Minibinder design against a complement C1s subcomponent-like protein

The target was a complement C1s subcomponent-like protein from the parasitoid wasp Diachasmimorpha longicaudata, possibly one domain of the full protein. Nothing here was measured: every structure was computed, and every binding outcome was inferred from those models.

Target sequence: MLPITPTSMFFAKFNTISLIYICFIFYDAKDVEARRQARMINGEDALIEEFPSNVFILTVYKLNGTMNTDFCSGSLITPTHVLTAAHCTVFYKKTFMAFPYYWLPQNIFVRAGVATVFLRGNDYTVKRIYRHERWNVQKELTPSSSNDIAILELNKVVELGPTQQIIKLPCTSPEFDAEGILLGAGPTSSDPNTLGTMKKATFKVVPCTNWFQFNRICVRSETVNSTPGDSGSAFIFKDRLAGIISSKPKKRDYLILTDVFTYFNWIVNIVGMPEEFADQPWMSECQVGLQGYRIGSRT

Starting binder, 77 residues: MVEKFIAVLKNILSKLPDEELREFLAKVIAKVEKAGDNLTKEDASTISTDVMLAVEDDLSDEQYDEIEAEFSEVAKE

Folding the sequences together gives this model.
């Protein structure tokens, strides 16, 4: 089995130092309102019925005789497809000179229907993994921040209901200053009190620094100093999956997300149209808002 | 643009104490040099983001801010 990699560190370290500082700051305020704001700094616990499209992606492997499990999050976009970050489907060695180990479908399963990764949910095995073909093209480097998107095709149809439901694809990339809900579960051992429970917080779209920008959006909280997110988690804008958590620069207060809208054609080429939607349902809803365009006729 | 982009990468390299990270960044620089004027803005975006994520623990806050500003200036070209 593969050794532990920097990818595991990426999952593990999101909130430890920020949580400590946040607690000290709000204790100086010393009122009930400041304590409630401190809880919001870490995000709020979310019910699975609020976000039934959220799933946990579990990777099980044996390392030096010991069974290990790593976690990401993802979103159910059809009854048989989960959208997540491509780097959730690989294991990286600790060294930057090593190629990633690409998980096989048998290494991954999806847990739906629960807000806490350690609770028994409805577990689904993976039939096929579709990683974006341009993800990690350098191959000798760490996980790429570009095209960090993957689809898991499940072996069985997810039974839809109040705790398991699909989320619609976006009609557009969200604008700067747009507000949405960021999900996250922190599946690491860095803070055992918050491990593996789905949280929510309001985040705002901001510029991704002064660097080159391409197929990414950046978000930060105006009211939460720490992020509740983990890799593959959803950024939800107008009830649509607008972004996927990809990375968190340690020296910055924003998250880097994959901009889901820019991958619309890639997604549709894999998942197709469900038969119960005679036209492309998300395109139809977007066309009501966009008026005057036929998407197919523009090429 | 590529000459300035390479200069920023070499500036980062000069600050790294870790031999493994230096080898990583040396390989990145070699690939960018080989690409030359064929380096796209998409590639520059990917490489600069990936490099900064990989080396952030080895840079002071001041060094990190300086390098981000350098990449931002290259991106304007």

The site consisted mostly of loops. In the starting model, binder helix 2 met the target's Phe96, Glu140 and Leu141. Helix 3 ran past a polar stretch from Ser144 to Ser146, the strand residue Arg216, and Phe212 and Phe214. Helix 4 reached Trp211, and acidic binder residues in helices 3 and 4 paired with the target's Lys250, Lys251 and Arg252. Each candidate was made from the baseline, the best design up to that point, and compared with it. All replacements were in the binder.

Candidate 1. F5M in helix 1 and S45W in helix 3 were together predicted to disfavor binding. Position 5 had no steady target contact with either side chain. Binder Ser45 had nestled against the target's Phe212 and hydrogen bonded to its backbone and to Arg216. Tryptophan lay against Trp211 and Phe214 but made none of those bonds, so the added aromatic surface probably failed to repay the lost polar contacts. The baseline was kept.

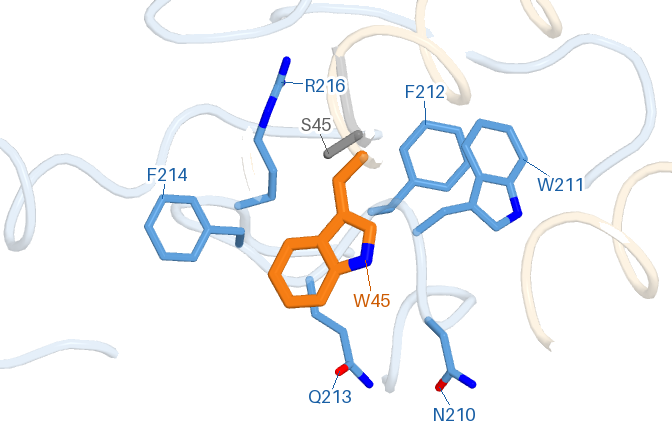
S45W near the target's Trp211, Phe212, Phe214 and Arg216, with the old side chain gray, the new one orange and target residues blue. These views use one predicted model apiece and draw its polar contacts as dashes; the description keeps to bonds found in a majority of the models.

Candidate 2. According to the prediction, E42Q, A54G and E56R, all in helix 3, made the binder far worse at holding the target. The model could not place the binder reliably, leaving no new contacts to read. Binder Glu42 had rested on the target's Phe214, Ala54 had grazed Phe96 and Thr142, and Glu56 had lain along Pro249 and Lys250, bonding to the lysine's backbone. Arginine beside a basic loop and a helix-loosening glycine were both plausible liabilities. None of the three was retained.

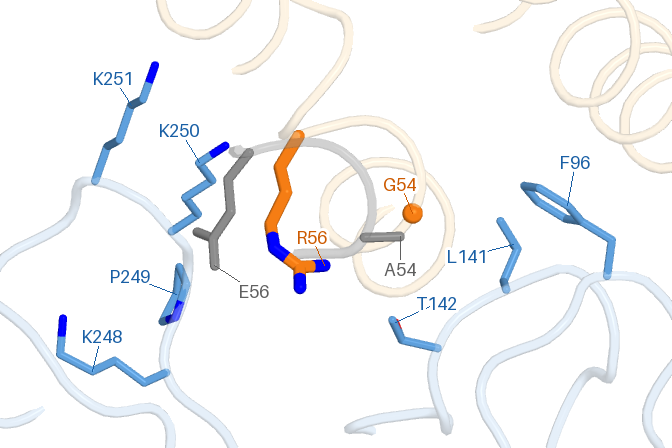
E56R and A54G, with the target's Phe96, Thr142, Pro249, Lys250 and Lys251.

Candidate 3. Next to the baseline, the variant with D50N in helix 3 and F71N in helix 4 was predicted to bind far worse. Its position on the target was uncertain. Binder Asp50 had sat against the target's Ser144 and hydrogen bonded to Ser145, including its backbone, while Phe71 had leaned on Trp211. The pair removed a charged hydrogen bond acceptor and an aromatic contact at once, and either loss could have mattered. Both were dropped.

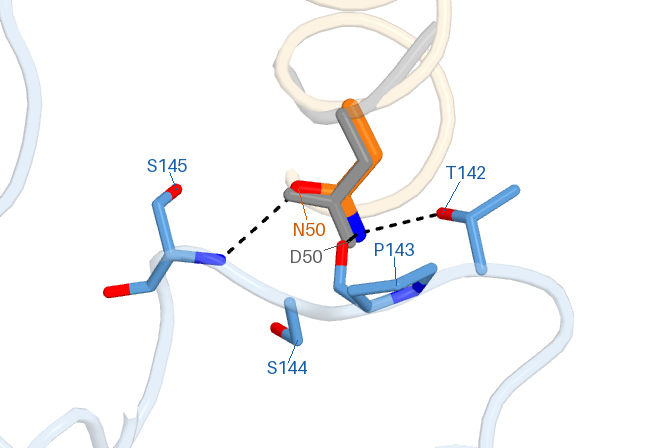
D50N beside the target loop from Thr142 to Ser145.

Candidate 4. The E42L and S45H variant, altered in helix 3, gave a large loss in predicted affinity. Again no dependable complex emerged. Binder Glu42 and Ser45 had contacted the target's Phe214 and Phe212 respectively. Histidine, like tryptophan earlier, may have been too bulky for the serine's close hydrogen bonding, although the leucine could also have been responsible. The baseline stood.

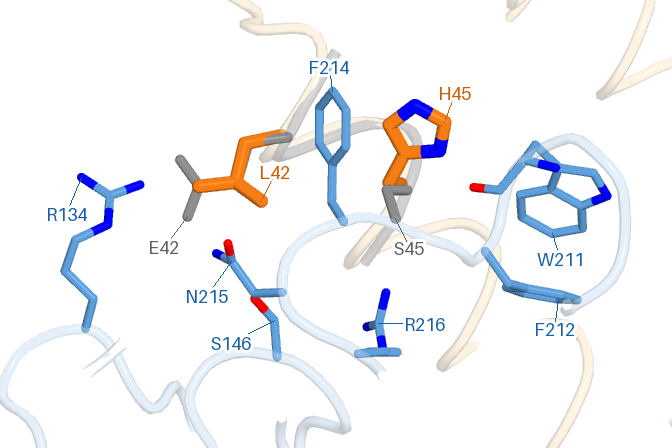
S45H and E42L near the target's Arg134, Phe212, Phe214, Asn215 and Arg216.

Candidate 5. In terms of predicted binding, E23K and K31Y in helix 2 were neither a gain nor a loss. Position 23 made no lasting contact before or after. Binder Lys31 had formed a salt bridge with the target's Glu140, whereas tyrosine lay against Gln138 and hydrogen bonded to it. Binder Glu56 also lost its packing on Pro249. One polar interaction seemed to have been traded for another of similar worth, and the baseline was left unchanged.

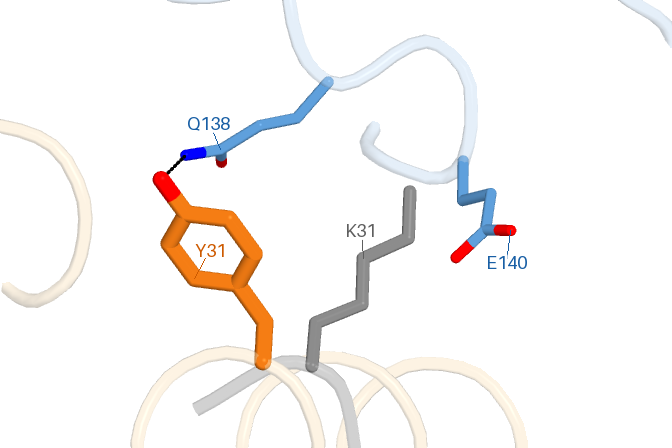
K31Y with the target's Gln138 and Glu140.

Candidate 6. Predicted affinity for the variant with T49S and D50T in helix 3 went down. Binder Ser49 kept the threonine's hydrogen bond to the target's Arg216 but lost its packing there and on Ser145. Thr50 touched Phe96 and gave up the aspartate's contacts with Ser144 and Ser145. New contacts from binder Phe24 to Met97 and from Glu56 to Lys251 apparently did not make up for this weaker middle of the helix. The pair was discarded.

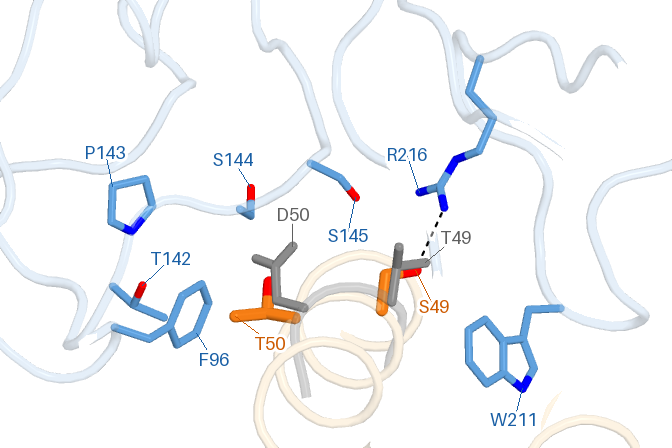
D50T and T49S, with the target's Phe96, Ser144, Ser145 and Arg216.

Candidate 7. T49F in helix 3 and S60T in the following loop were predicted to favor binding. Binder Thr49 had touched the target's Ser145 and Arg216, hydrogen bonding to the latter. Phenylalanine gave up that bond but packed among Cys208, Thr209, Gln213, Arg216 and Ile256, as though filling a hollow that threonine had left empty. Position 60 only brushed Lys251 either way, so the ring was the likelier cause, though it was not tested alone. Binder Phe24 lost contact with Leu141. This candidate became the baseline.

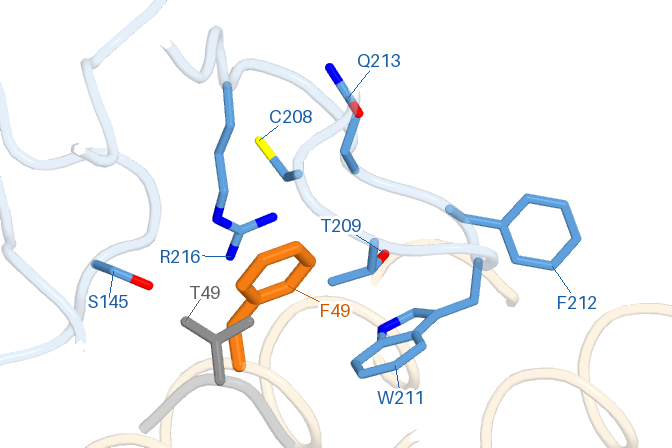
T49F among the target's Ser145, Cys208, Thr209, Gln213 and Arg216.

Candidate 8. According to the prediction, T46D in helix 3 made the binder better at holding the target. Binder Thr46 had packed against and hydrogen bonded to the target's Ser146. Aspartate stayed against that serine and added a salt bridge to Arg216, while binder Phe24 regained Leu141. As the only replacement, it accounted for the gain, probably by supplying a countercharge to an arginine that now lay against Phe49. It was carried forward.

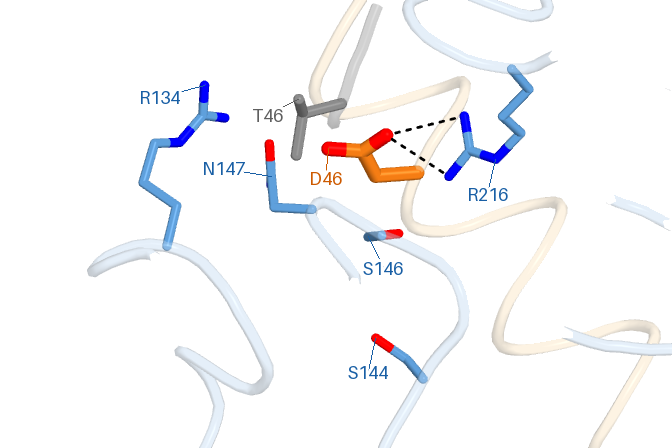
T46D near the target's Arg134, Ser146 and Arg216.

Candidate 9. Compared with the baseline, the variant with E42I and D50E in helix 3 and E68Q in helix 4 was expected to bind far worse. No reliable binding mode was found. Binder Glu42 had contacted the target's Phe214 and hydrogen bonded to Asn215, Asp50 had bonded along Ser144 to Ser146, and Glu68 had formed a salt bridge with Arg252. Polar anchors were disturbed across the site, and their separate effects could not be told apart. The baseline remained.

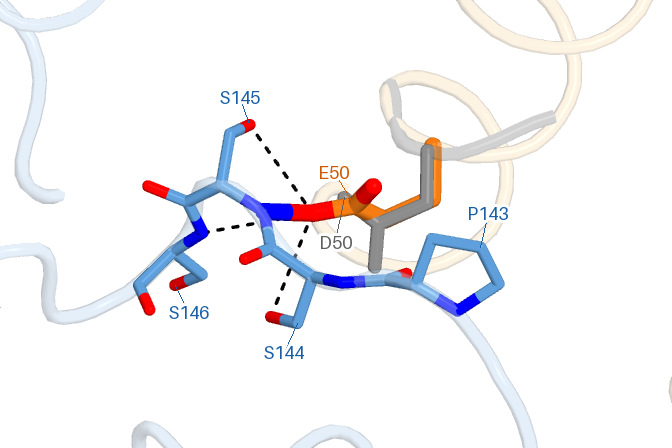
D50E beside the target loop from Pro143 to Ser146.

Candidate 10. F49L and D50E in helix 3, with S72T in helix 4, brought a large loss in predicted affinity. Binder Leu49 kept the target's Arg216 and Ile256 and reached Phe212, but left Cys208, Thr209 and Gln213. Glu50 still touched Ser144 and bonded to the Ser145 backbone, yet lost the hydrogen bonds to Ser144 and Ser146, suggesting that its extra length fitted the loop poorly. Position 72 remained marginal. Binder Lys41 and Ser45 came off Phe212, while Ser45 and Met1 picked up Trp211. Nothing was carried forward.

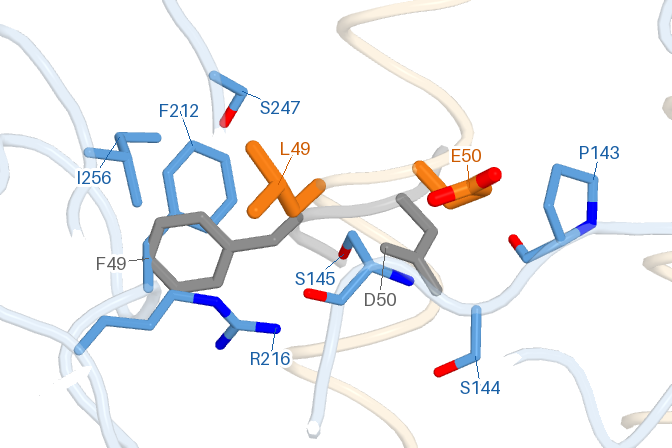
F49L and D50E, with the target's Ser144, Ser145, Phe212, Arg216 and Ile256.

Candidate 11. For predicted binding, S48E in helix 3 was a large step backward from the baseline. Binder Ser48 had packed against the target's Trp211 and hydrogen bonded to it. Glutamate made such contacts with Asn210 instead. Binder Phe5 also lost Trp211, and Leu21 and Phe24 lost Phe96 and Leu141, although Glu56 and Glu68 gained contacts. A longer, charged side chain probably could not fit beside the indole ring without shifting the binder. Serine was retained.

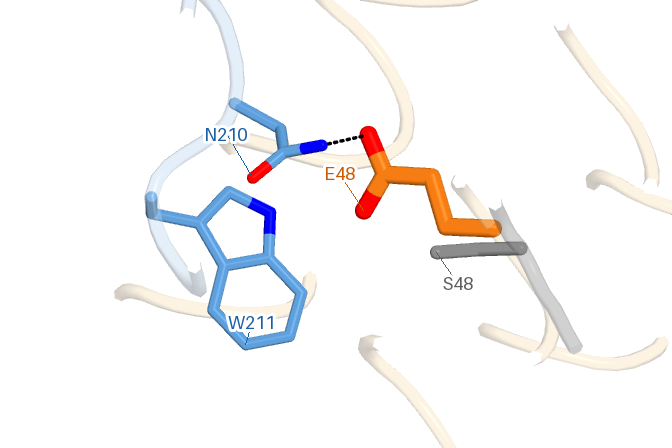
S48E with the target's Asn210 and Trp211.

Candidate 12. L21N in helix 2 together with S48E in helix 3 was predicted to strongly disfavor binding. Binder Leu21 had packed on the target's Phe96, which asparagine hardly reached. Glu48 again abandoned Trp211 for Asn210. Binder Ser45 lost its bond to Arg216 and Phe49 lost Thr209 and Gln213, while Glu56 gained Lys251. Since S48E alone had already fared far worse, the effect of L21N stayed unclear. Neither was adopted.

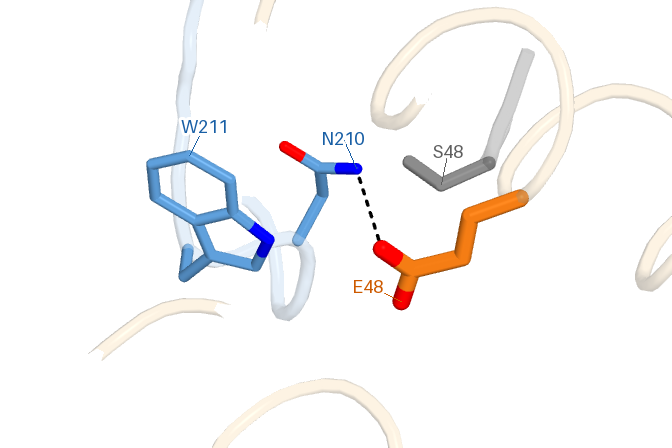
S48E in this candidate, shown beside the target's Asn210 and Trp211.

Candidate 13. In the prediction, K27R and K31G in helix 2 with E42L in helix 3 made the binder far worse at holding the target. Position 27 stayed at the fringe of the interface. Binder Gly31 lost the salt bridge to the target's Glu140 and, unlike the earlier tyrosine, offered little in return. Leu42 kept Phe214 but could not hydrogen bond to Asn215. Binder Phe24, Ser45 and Phe49 each lost some packing, though Asp50 gained some on Ser145. The missing polar contacts and a more flexible helix may all have contributed. The baseline was kept.

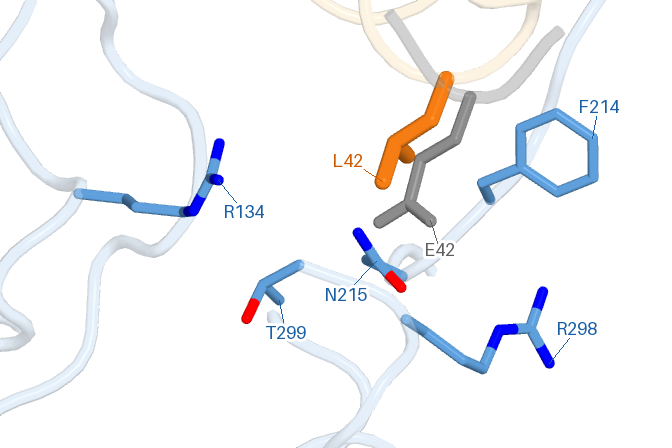
E42L near the target's Arg134, Phe214 and Asn215.

Candidate 14. Next to the baseline, the variant with E20K and F24M in helix 2 and S72G in helix 4 was predicted to bind better. Binder Glu20 had touched the target's Phe96; Lys20 made no steady contact, and Leu21 left Phe96 too. Met24 kept the phenylalanine's contact with Leu141 and added Glu140. Binder Val28 now met Glu140, and Asp50 and Val51 closed on Leu141. Position 72 still only grazed Asn210 and Trp211. Flexible methionine may have let the helices settle around Leu141, but no replacement was isolated. All three entered the baseline.

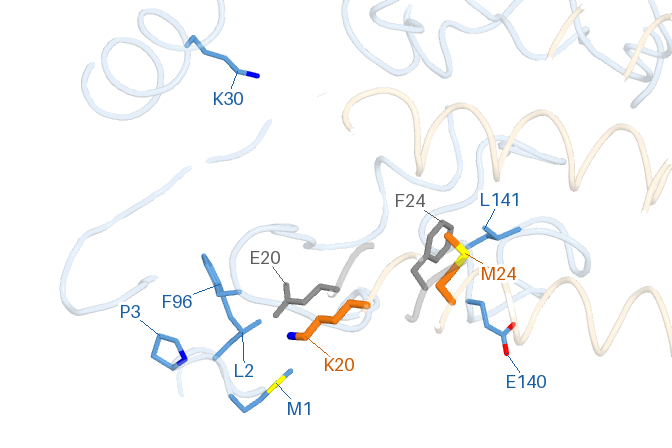
F24M and E20K, with the target's Phe96, Glu140 and Leu141.

Candidate 15. Predicted affinity went down for the variant with M24Y, V51I and V74F, in helices 2, 3 and 4 respectively. Binder Tyr24 kept the target's Leu141 and bonded to Gln138 but left Glu140, as did Lys27 and Val28. Ile51 lost the valine's contact with Leu141. Phe74 touched Phe212 where valine had touched Trp211, and Phe5 lost Trp211 as well. Binder Leu21 and Ala54 gained Leu141 and Glu68 gained Trp211, so the larger side chains seemed to rearrange the packing without improving it. They were not kept.

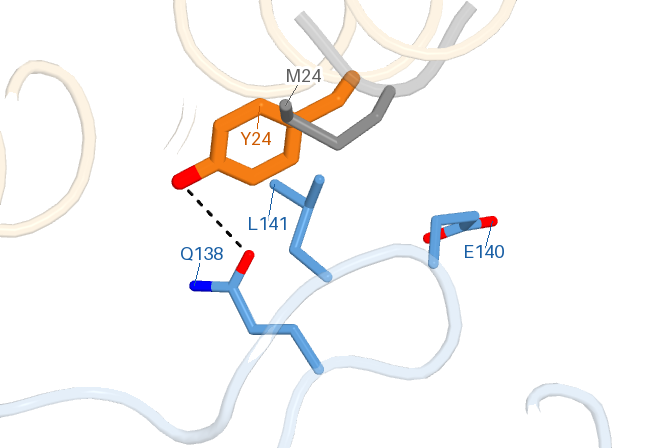
M24Y with the target's Gln138, Glu140 and Leu141.

Candidate 14 was the best design overall. It carried E20K, F24M, T46D, T49F, S60T and S72G, had a confidently modelled interface, and was predicted to bind far better than the start.

Final binder: MVEKFIAVLKNILSKLPDEKLREMLAKVIAKVEKAGDNLTKEDASDISFDVMLAVEDDLTDEQYDEIEAEFGEVAKE

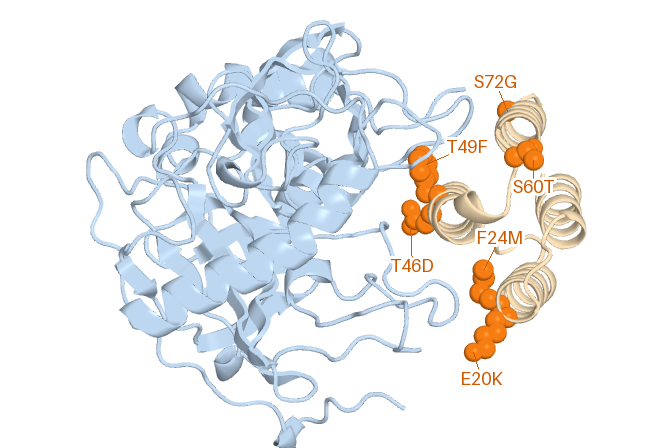
The final complex, with the target pale blue, the binder pale orange and side chains that differ from the start as orange spheres.

The predictions favored an interface centered on binder helix 3: an aromatic ring at 49 reaching the target's Cys208 and Ile256, aspartate at 46 pairing with Arg216, and aspartate at 50 bonding along Ser144 to Ser146. Small serines suited positions 45 and 48, beside Phe212 and Trp211. Around this core, the best model placed binder Met24, Val28 and Val51 against the target's Leu141, and Phe5, Phe71, Val74 and Ala75 against Trp211. Binder Lys31 paired with Glu140 and Glu42 with Arg134, while acids at 57, 61, 65 and 68 matched the basic loop from Lys250 to Arg252.

The clearest thing for a binder to avoid, by these predictions, was glutamate at 48. Candidates that enlarged Ser45, shrank position 49, replaced Asp50 or Glu42, or reversed the charge at 56 also fared worse, but each carried other replacements, so those warnings were less certain.